# Minibinder Design Against a DUF1465 Family Protein

The target is a DUF1465 family protein from Novosphingobium.

Target sequence: MARMVDLNARIIESLYIEGLMLSDEVRAAFDLTPGAANDTRNDGDTARIAFSCEALRTTTRMMHSVAWLINHRAYFRQEISEFQLRRYGRISPSLPDAAPDRLALLPPAVQELIRATERFYARLVRLDAGWRDRAPRTGETSAIQRLRERLVHAVG

Starting binder sequence: ERFEKRQKFLEKIFALFDQVREILDLFEELLELLKSGGADEEEVKELKREIRKQRRKFMRLFRKISDSGEPSDDPFREFLGFLMRALKRVLA

Co-folded model of the target and the binder:
């Protein structure tokens, strides 16, 4: 727990590599899912549309993840300030997970990959929350940061 | 400054994300109509038309990013290309 809250350059680089690998798996899985996704002519098109919807959702999740990691890499490489990171490096905790009935329409390997991306995204959301609860490293107004911590942290 | 250019690029990407969210909402709506069985064909056609409209907005924003002349080896261009292919495949 404590190590997950204490981000550093090494952790961010490791997560970035993992994020890129997951992103490649997502692209491959959705591109290699049989051309049936393109050839479906059933009257409902439900399975085809569900597949495309989940492809968009999963890709967006990974794009948000990679964006968060790129911004944090820039911060730890001293290319941007903590103020810029706090302004641009947000990640939304409200991105919805895939609905179970839509997941059931997909091949099992794709389902597991989607769940892996959901776990990865949730992990970044937790790291972001822990990061934002910490005192600023540099010249950002420390009084504001201490007030925020007092409002968030009721006991300590 | 290179990191400032990166941040402006990311802001444009996040605008595309907003467009994708709108498209996802429309897909959710379409799935519900199809799931109901015997869905009103006119409602389905109208919803597909709206999705194509939002896809055109996405393409316009994407083209502005491409026309900016910024080279990109980053994963976002690969993801954007994939999103474009997926959107075209569904409503070709």
């Amino acid at each position: 727990m404590a190590r997950m809250v204490d981000l550093n350059a090494r952790i961010i680089e490791s997560l970035y590599i993992e994020g890129l690998m997951l992103s490649d798996e997502v692209r491959a899985a959705f591109d290699l899912t049989p051309g049936a996704a393109n050839d479906t002519r059933n009257d409902g098109d439900t399975a085809r549309i569900a597949f495309s919807c989940e492809a968009l959702r999963t890709t967006t999740r990974m794009m948000h993840s990679v964006a968060w990691l790129i911004n944090h890499r820039a911060y730890f490489r001293q290319e941007i300030s903590e103020f810029q990171l706090r302004r641009y490096g947000r990640i939304s905790p409200s991105l919805p997970d895939a609905a179970p009935d839509r997941l059931a329409l997909l091949p099992p390997a794709v389902q597991e990959l989607i769940r892996a991306t959901e776990r990865f995204y949730a992990r970044l959301v937790r790291l972001d929350a822990g990061w934002r609860d910490r005192a600023p490293r540099t010249g950002e107004t420390s009084a504001i940061q201490r007030l925020r911590e007092r409002l968030v942290h009721a006991v300590g | 400054e290179r990191f400032e250019k990166r941040q402006k690029f990311l802001e444009k990407i996040f605008a595309l994300f907003d467009q994708v969210r709108e498209i996802l909402d429309l897909f959710e709506e379409l799935l519900e109509l199809l799931k109901s069985g015997g869905a009103d064909e006119e409602e389905v056609k109208e919803l597909k038309r709206e999705i194509r409209k939002q896809r055109r907005k996405f393409m316009r924003l994407f083209r502005k990013i491409s026309d900016s002349g910024e080279p990109s080896d980053d994963p976002f261009r690969e993801f954007l290309g994939f999103l474009m292919r997926a959107l075209k495949r569904v409503l070709a």

All structures here are computer models, and every change in binding is a model's estimate from them, not a laboratory measurement.

1. The first trial makes two mutations in helix 3 of the binder, F79->L + F82->L. The template, meaning the best design so far, is here the starting design. Its F79 packs against target S23, M62 and M63, while its F82 covers target R27, F30, D31 and T59. Binding affinity following F79->L + F82->L is predicted to be higher. L79 keeps all three of its neighbors and adds target V66; L82 holds R27 and T59, gains V26, and gives up F30 and D31. Perhaps the smaller leucines fit this mostly nonpolar surface more closely, but the trial cannot say which one matters. Both mutations enter the template.

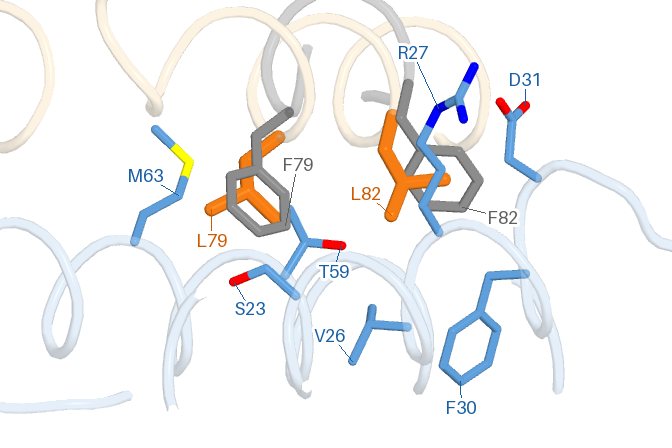
Close-up of F79->L and F82->L, with the old side chains gray, the new ones orange and the target's residues, including S23, R27, F30, T59 and M63, blue. Here and below, any dashes link polar atoms that lie close in one sampled model; only those that persist from model to model count as bonds in the text.

2. This trial combines K35->Q in helix 1 with L79->F in helix 3. In the template, K35 forms a salt bridge with target D101 but also lies near the like-charged target R102. L79 packs on target S23, M62, M63 and V66. Outcome of K35->Q + L79->F: predicted to leave the complex with the target unchanged. Q35 is neutral, so the salt bridge disappears along with the repulsion, and the side chain rests on target T46 instead. F79 trades V66 for T59. Losing an attraction and a repulsion together may roughly balance. The template stays as it was.

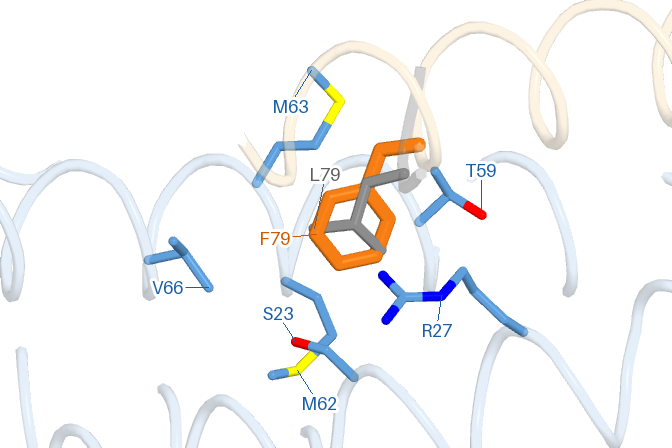
Close-up of L79->F beside target S23, R27, T59, M62, M63 and V66.

3. A single mutation, L87->I, is made near the end of helix 3, where L87 packs on target L56. Affinity of the binder for the target following L87->I, with the template as reference, is predicted to be maintained. I87 still packs on L56. Elsewhere, binder E78 loses its salt bridge with target R27 and V90 loses its packing on target S52, while F27 gains contact with S52. The two side chains are equally nonpolar and have the same number of atoms, which probably explains the small effect. The mutation is not carried forward.

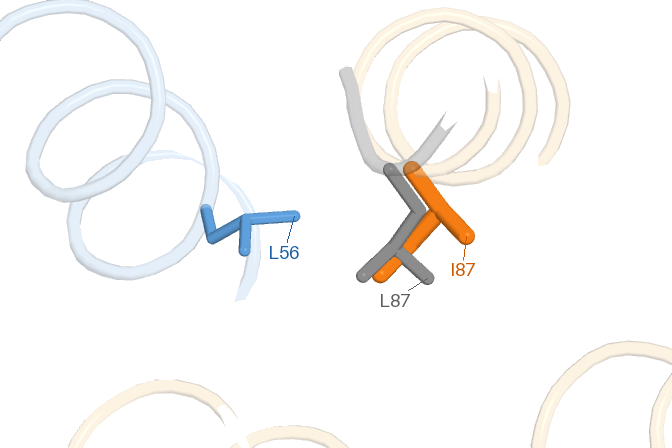
Close-up of L87->I beside target L56.

4. Here V20->I in helix 1 is paired with L83->E in helix 3. V20 makes only marginal contact with target L56, T60 and L95; L83 packs on target T59. V20->I + L83->E vs. the template: predicted equivalent. I20 remains marginal, now near L56 and T60 alone. E83 packs on L56 and T59 and hydrogen-bonds to T60, but binder E78 loses its salt bridge with target R27 and L79 its contact with S23. The new polar contact may be offset by these losses. The template is kept.

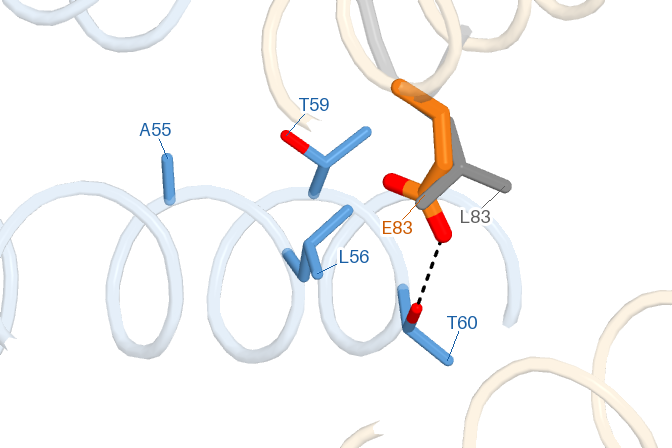
Close-up of L83->E beside target A55, L56, T59 and T60.

5. F76->V is tested alone. F76, in helix 3, packs its aromatic ring against target M63, V66, A67 and I70, a wholly nonpolar patch. Note on F76->V: binding is predicted to stay put. V76 is much smaller and only grazes the same four residues. It remains nonpolar, as the patch would seem to require, but the contacts alone do not explain why so much lost packing costs so little. The template keeps F76.

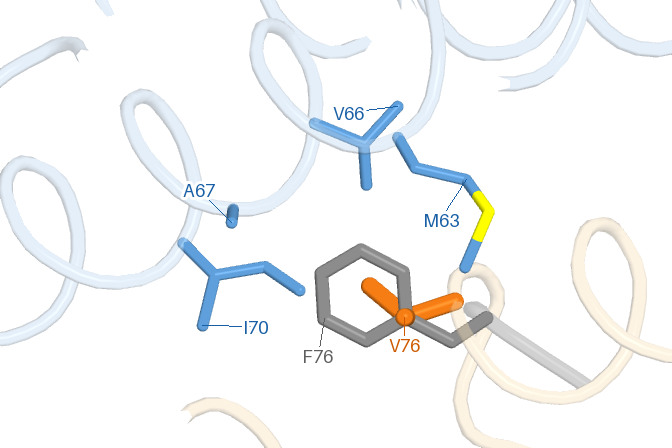
Close-up of F76->V beside target M63, V66, A67 and I70.

6. Two helix 1 positions change together, F14->L + R21->D. F14 packs on target H64 and A67, and R21 lies against target L95. Adding F14->L + R21->D to the binder should make binding weaker, according to the prediction. Neither L14 nor D21 holds a steady contact with the target. Leucine is smaller than phenylalanine and aspartate is shorter than arginine, so lost reach is a plausible cause, though the pair cannot show which mutation does the harm. Both are dropped.

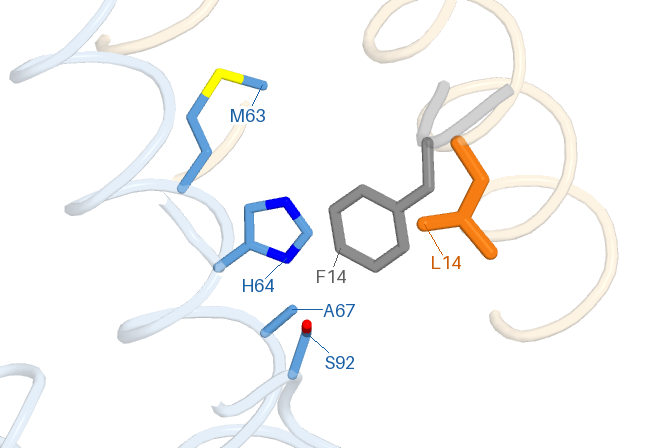
Close-up of F14->L beside target M63, H64, A67 and S92.

7. A86->H is made alone in helix 3, where the small A86 touches only target L56. Binding affinity following A86->H turns out higher in the prediction. H86 hydrogen-bonds to the backbone of target F30 and to target S52, and it packs on F30, F51, S52 and A55. Nearby, binder V90 gains a backbone hydrogen bond to target R48 and packing on I49. Histidine is both larger than alanine and polar, so it can probably fill space and form hydrogen bonds here at once. Because nothing else was changed, the predicted gain belongs to this mutation, and H86 joins the template.

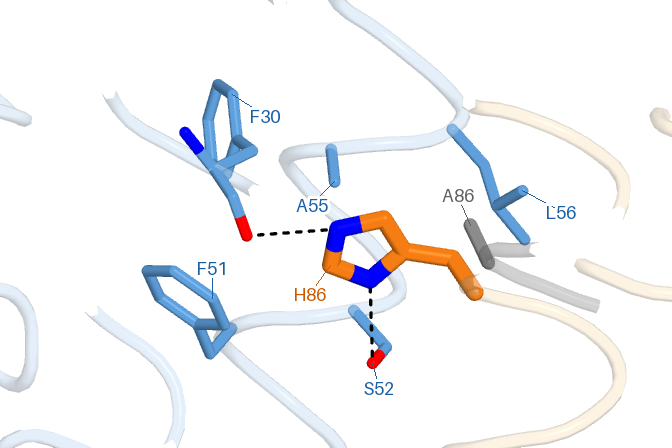
Close-up of A86->H beside target F30, F51, S52, A55 and L56.

8. Two further helix 3 positions change, L83->Q + R89->F. L83 packs on target L56 and T59, while R89 makes a hydrogen bond to target R48 through its backbone. Outcome of L83->Q + R89->F: predicted to stabilize the complex with the target. Q83 keeps its packing and hydrogen-bonds to the backbone of L56 and to T59 and T60. F89 packs on target L32, R41 and R48. Some contacts of binder L79 and L82 are lost, while L10 gains target A67. Likely helpful are a polar side chain beside the two threonines and the removal of a positive charge near target arginines, but the shares cannot be separated. Both mutations are carried forward.

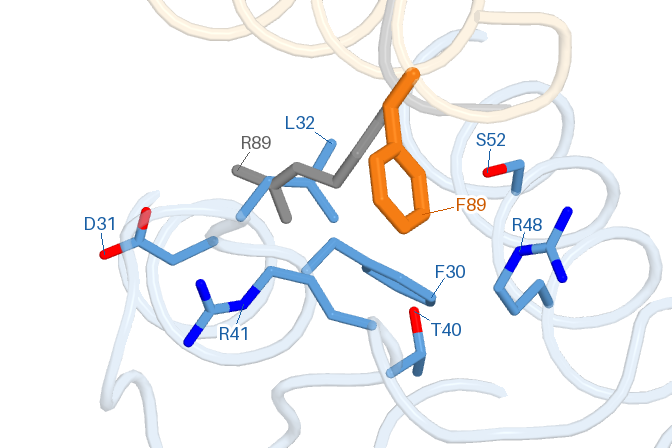
Close-up of R89->F beside target F30, D31, L32, T40, R41, R48 and S52.

9. E32->Q in helix 1 is tried with L80->I in helix 3. E32 forms a salt bridge with target R102, and L80 packs on target M63. Affinity of the binder for the target following E32->Q + L80->I, with the template as reference, is predicted to be maintained. Q32 has no steady contact, as might be expected once the charge is gone, whereas I80 still packs on M63. The salt bridge therefore seems to add little, unless L80->I hides its loss. The template is unchanged.

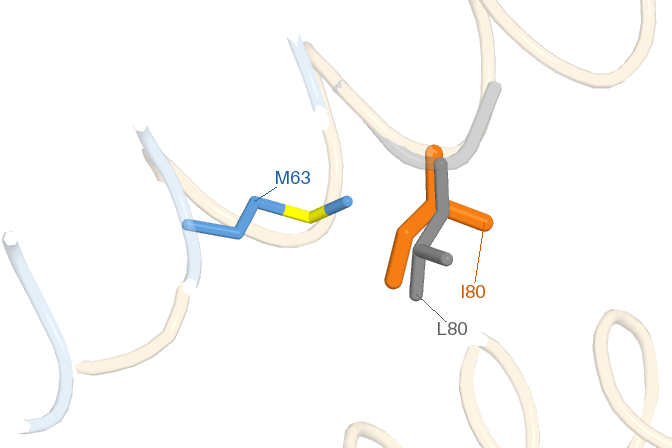
Close-up of L80->I beside target M63.

10. This trial joins F17->I in helix 1 to L79->F in helix 3. F17 packs on target T60, M63 and H64; L79 now touches target T59 and M63. F17->I + L79->F vs. the template: predicted equivalent. I17 keeps all three neighbors, and F79 reaches S23, V26, R27 and M62 as well. Against that, binder L10, F27 and L87 each lose a contact, with target A67, I49 and L56 respectively. The larger ring gains local contacts, but these losses may cancel them. Neither mutation is kept.

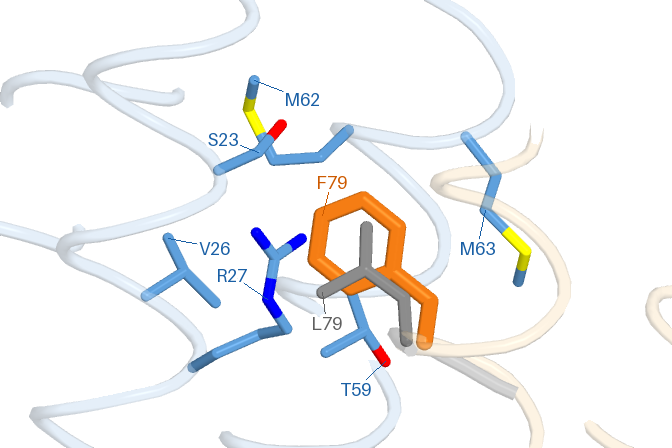
Close-up of L79->F beside target S23, V26, R27, T59, M62 and M63.

11. Q7->Y in helix 1 is combined with L82->K in helix 3. Q7 hydrogen-bonds to target N71 and packs on target Y88, while L82 packs on target R27 and F30. Note on Q7->Y + L82->K: binding is predicted to go down, and by a large margin. Y7 still packs on Y88 but loses the hydrogen bond, K82 has no steady contact, and the whole binder shifts on the target. A likely contributor is the positive charge of lysine, placed where the binder had faced target R27, although Q7->Y may share the blame. The template stands.

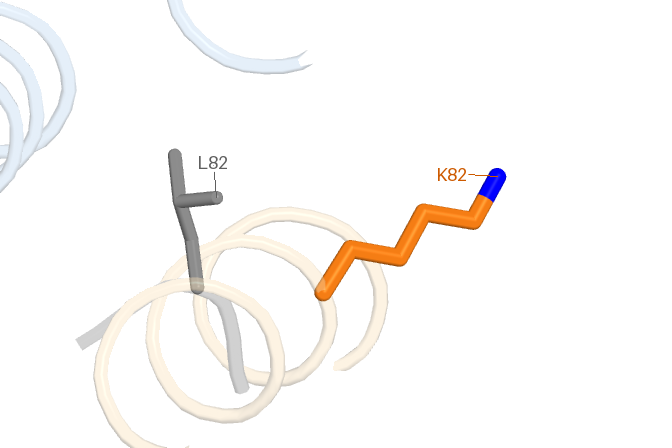
Close-up of L82->K with the old binder laid onto the new pose, where no target residue is close enough to be drawn.

12. Two helix 1 leucines change, L24->F + L31->I. L24 packs on target C53, L56, R57 and L95; L31 packs on target T46, I49 and R102. Adding L24->F + L31->I to the binder should make binding weaker, by the model's estimate. F24 loses L56, and I31 exchanges T46 for A50. Binder Q83 also loses its hydrogen bond to the backbone of L56. The bulkier ring at position 24 may fit poorly beside L56, but the two mutations were not tested apart. Neither is retained.

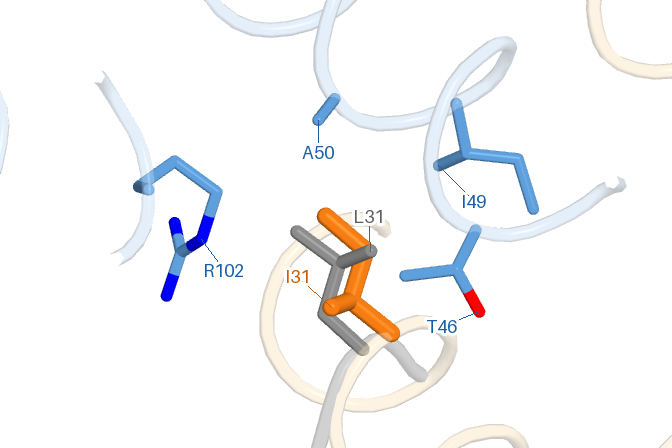
Close-up of L31->I beside target T46, I49, A50 and R102.

13. R6->Q + R21->N removes two positive charges from helix 1. R6 packs on target I70, and R21 on target L95. Binding affinity following R6->Q + R21->N is predicted to be unchanged. Q6 only brushes I70, and N21 has no steady contact. Both arginines were resting on nonpolar residues rather than pairing with opposite charges, so their contribution may have been small. The template keeps both arginines.

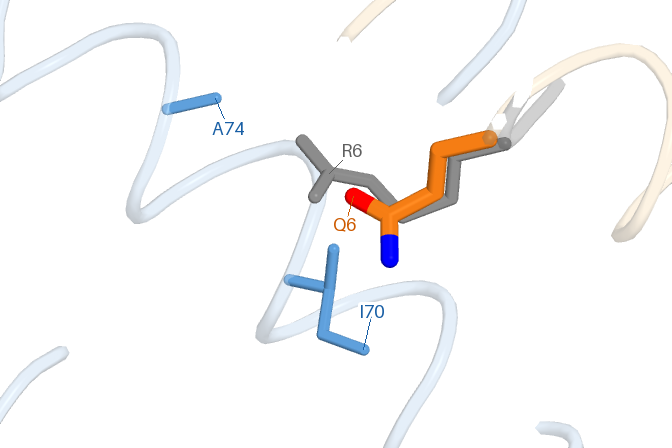
Close-up of R6->Q beside target I70 and A74.

14. F17->L + L24->I alters two nonpolar positions in helix 1. F17 packs on target T60, M63 and H64, and L24 on target C53, L56, R57 and L95. Outcome of F17->L + L24->I: predicted to stabilize the complex with the target. L17 keeps all three neighbors. I24 keeps L56 and R57 but gives up C53 and L95. Binder V20 now packs on L56, and E28 on target R102. Smaller side chains may let the helix settle closer, though the credit cannot be divided. Both mutations enter the template.

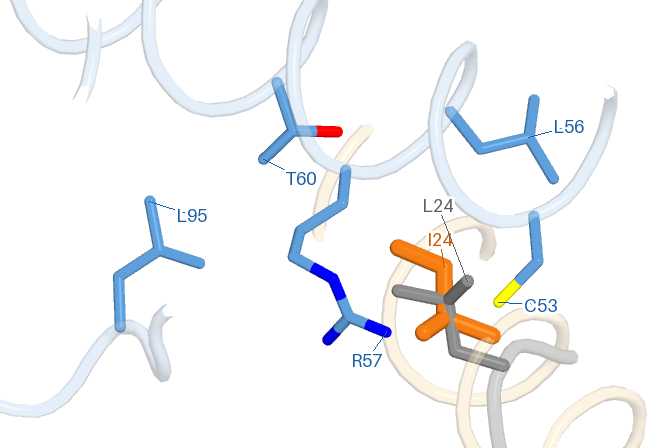
Close-up of L24->I beside target C53, L56, R57, T60 and L95.

15. F27->I in helix 1 is paired with L79->F in helix 3. F27 packs on target I49, C53 and L56, and L79 on target T59 and M63. Affinity of the binder for the target following F27->I + L79->F, with the template as reference, is predicted to be maintained. I27 touches only C53, as its smaller size might suggest, while F79 again spreads over S23, V26, R27 and M62 in addition to its old neighbors. Gains at one position may cover losses at the other. The template is not altered.

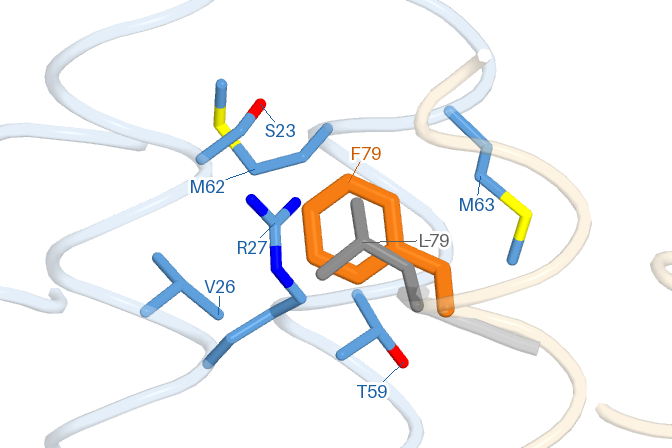
Close-up of L79->F beside target S23, V26, R27, T59, M62 and M63.

16. V20->I in helix 1 is tested with R56->N in helix 2. V20 packs on target L56, whereas binder R56 has no steady contact with the target. V20->I + R56->N vs. the template: predicted equivalent. I20 still packs on L56, and N56 is as remote from the target as R56 was. One nonpolar side chain replaces another, and the second change lies outside the interface, so a small effect is unsurprising. The template remains in place.

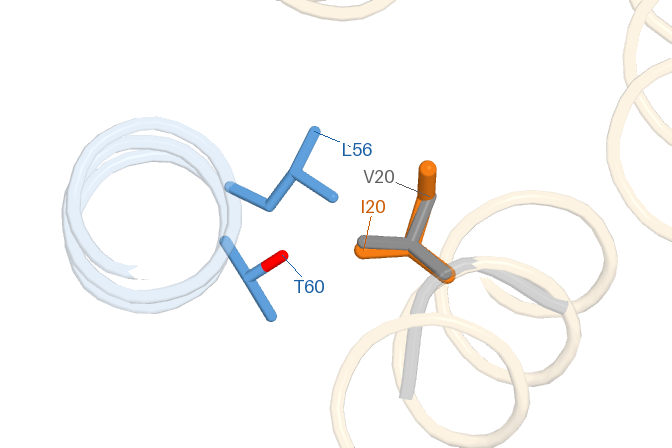
Close-up of V20->I beside target L56 and T60.

17. F27->L in helix 1 is joined to L82->V in helix 3. F27 packs on target I49, C53 and L56, and L82 on target R27 and F30. Note on F27->L + L82->V: binding is predicted to stay put. L27 loses L56 but keeps the other two; V82 keeps both neighbors and adds T59. Both positions stay nonpolar, which is probably why little changes. Neither mutation is adopted.

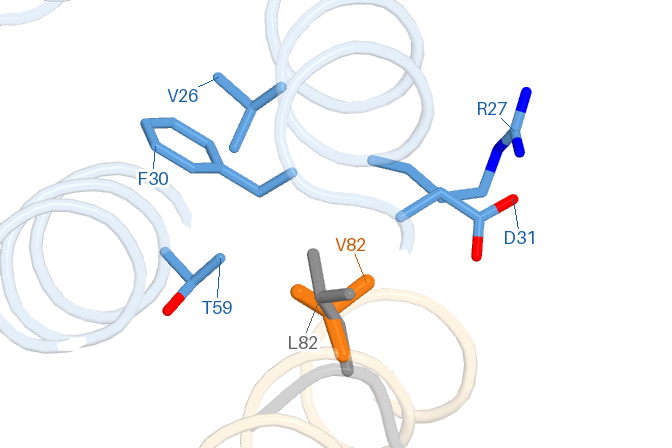
Close-up of L82->V beside target V26, R27, F30, D31 and T59.

The overall best is therefore the design from trial 14, which carries F17->L, L24->I, F79->L, F82->L, L83->Q, A86->H and R89->F. It is predicted to bind far better than the starting design.

Final binder sequence: ERFEKRQKFLEKIFALLDQVREIIDLFEELLELLKSGGADEEEVKELKREIRKQRRKFMRLFRKISDSGEPSDDPFRELLGLQMRHLKFVLA

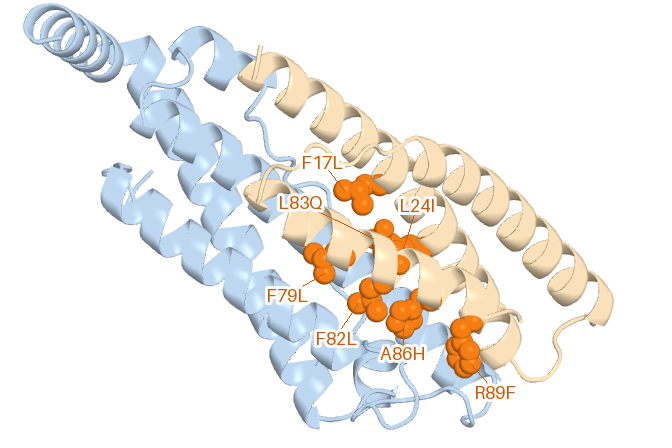
The whole final complex, with the target pale blue, the binder pale orange and the side chains that differ from the start shown as orange spheres.

**What this target wants from a binder**

The predictions favor two binder helices that lay nonpolar side chains along the target's helices. In helix 1, positions 14, 17, 20, 24, 27, 30 and 31 carry much of this contact. Position 17 tolerates leucine or isoleucine, and position 27 accepts leucine or isoleucine in place of phenylalanine, at least in the pairs tested. Isoleucine at 24 appears in a favorable pair and phenylalanine in an unfavorable one, so a modest side chain looks safer there. Keeping phenylalanine at 14 is also prudent, though its replacement was never tested alone.

In helix 3, positions 76, 79, 80, 82 and 87 suit nonpolar residues. Position 79 takes leucine or phenylalanine with little predicted difference, and position 82 takes leucine or valine. The clearest single lesson is histidine at 86, which packs and hydrogen-bonds near target F30 and S52. Glutamine at 83, beside target T59 and T60, and phenylalanine at 89, near target R41 and R48, are favored as a pair.

Charged contacts look more forgiving: replacing K35 or E32 with glutamine, each alongside another mutation, brought no predicted loss. The main thing to avoid is lysine at 82, near target R27, especially together with the loss of Q7's hydrogen bond to target N71. That pair gave the largest predicted drop, even though neither mutation can be blamed alone.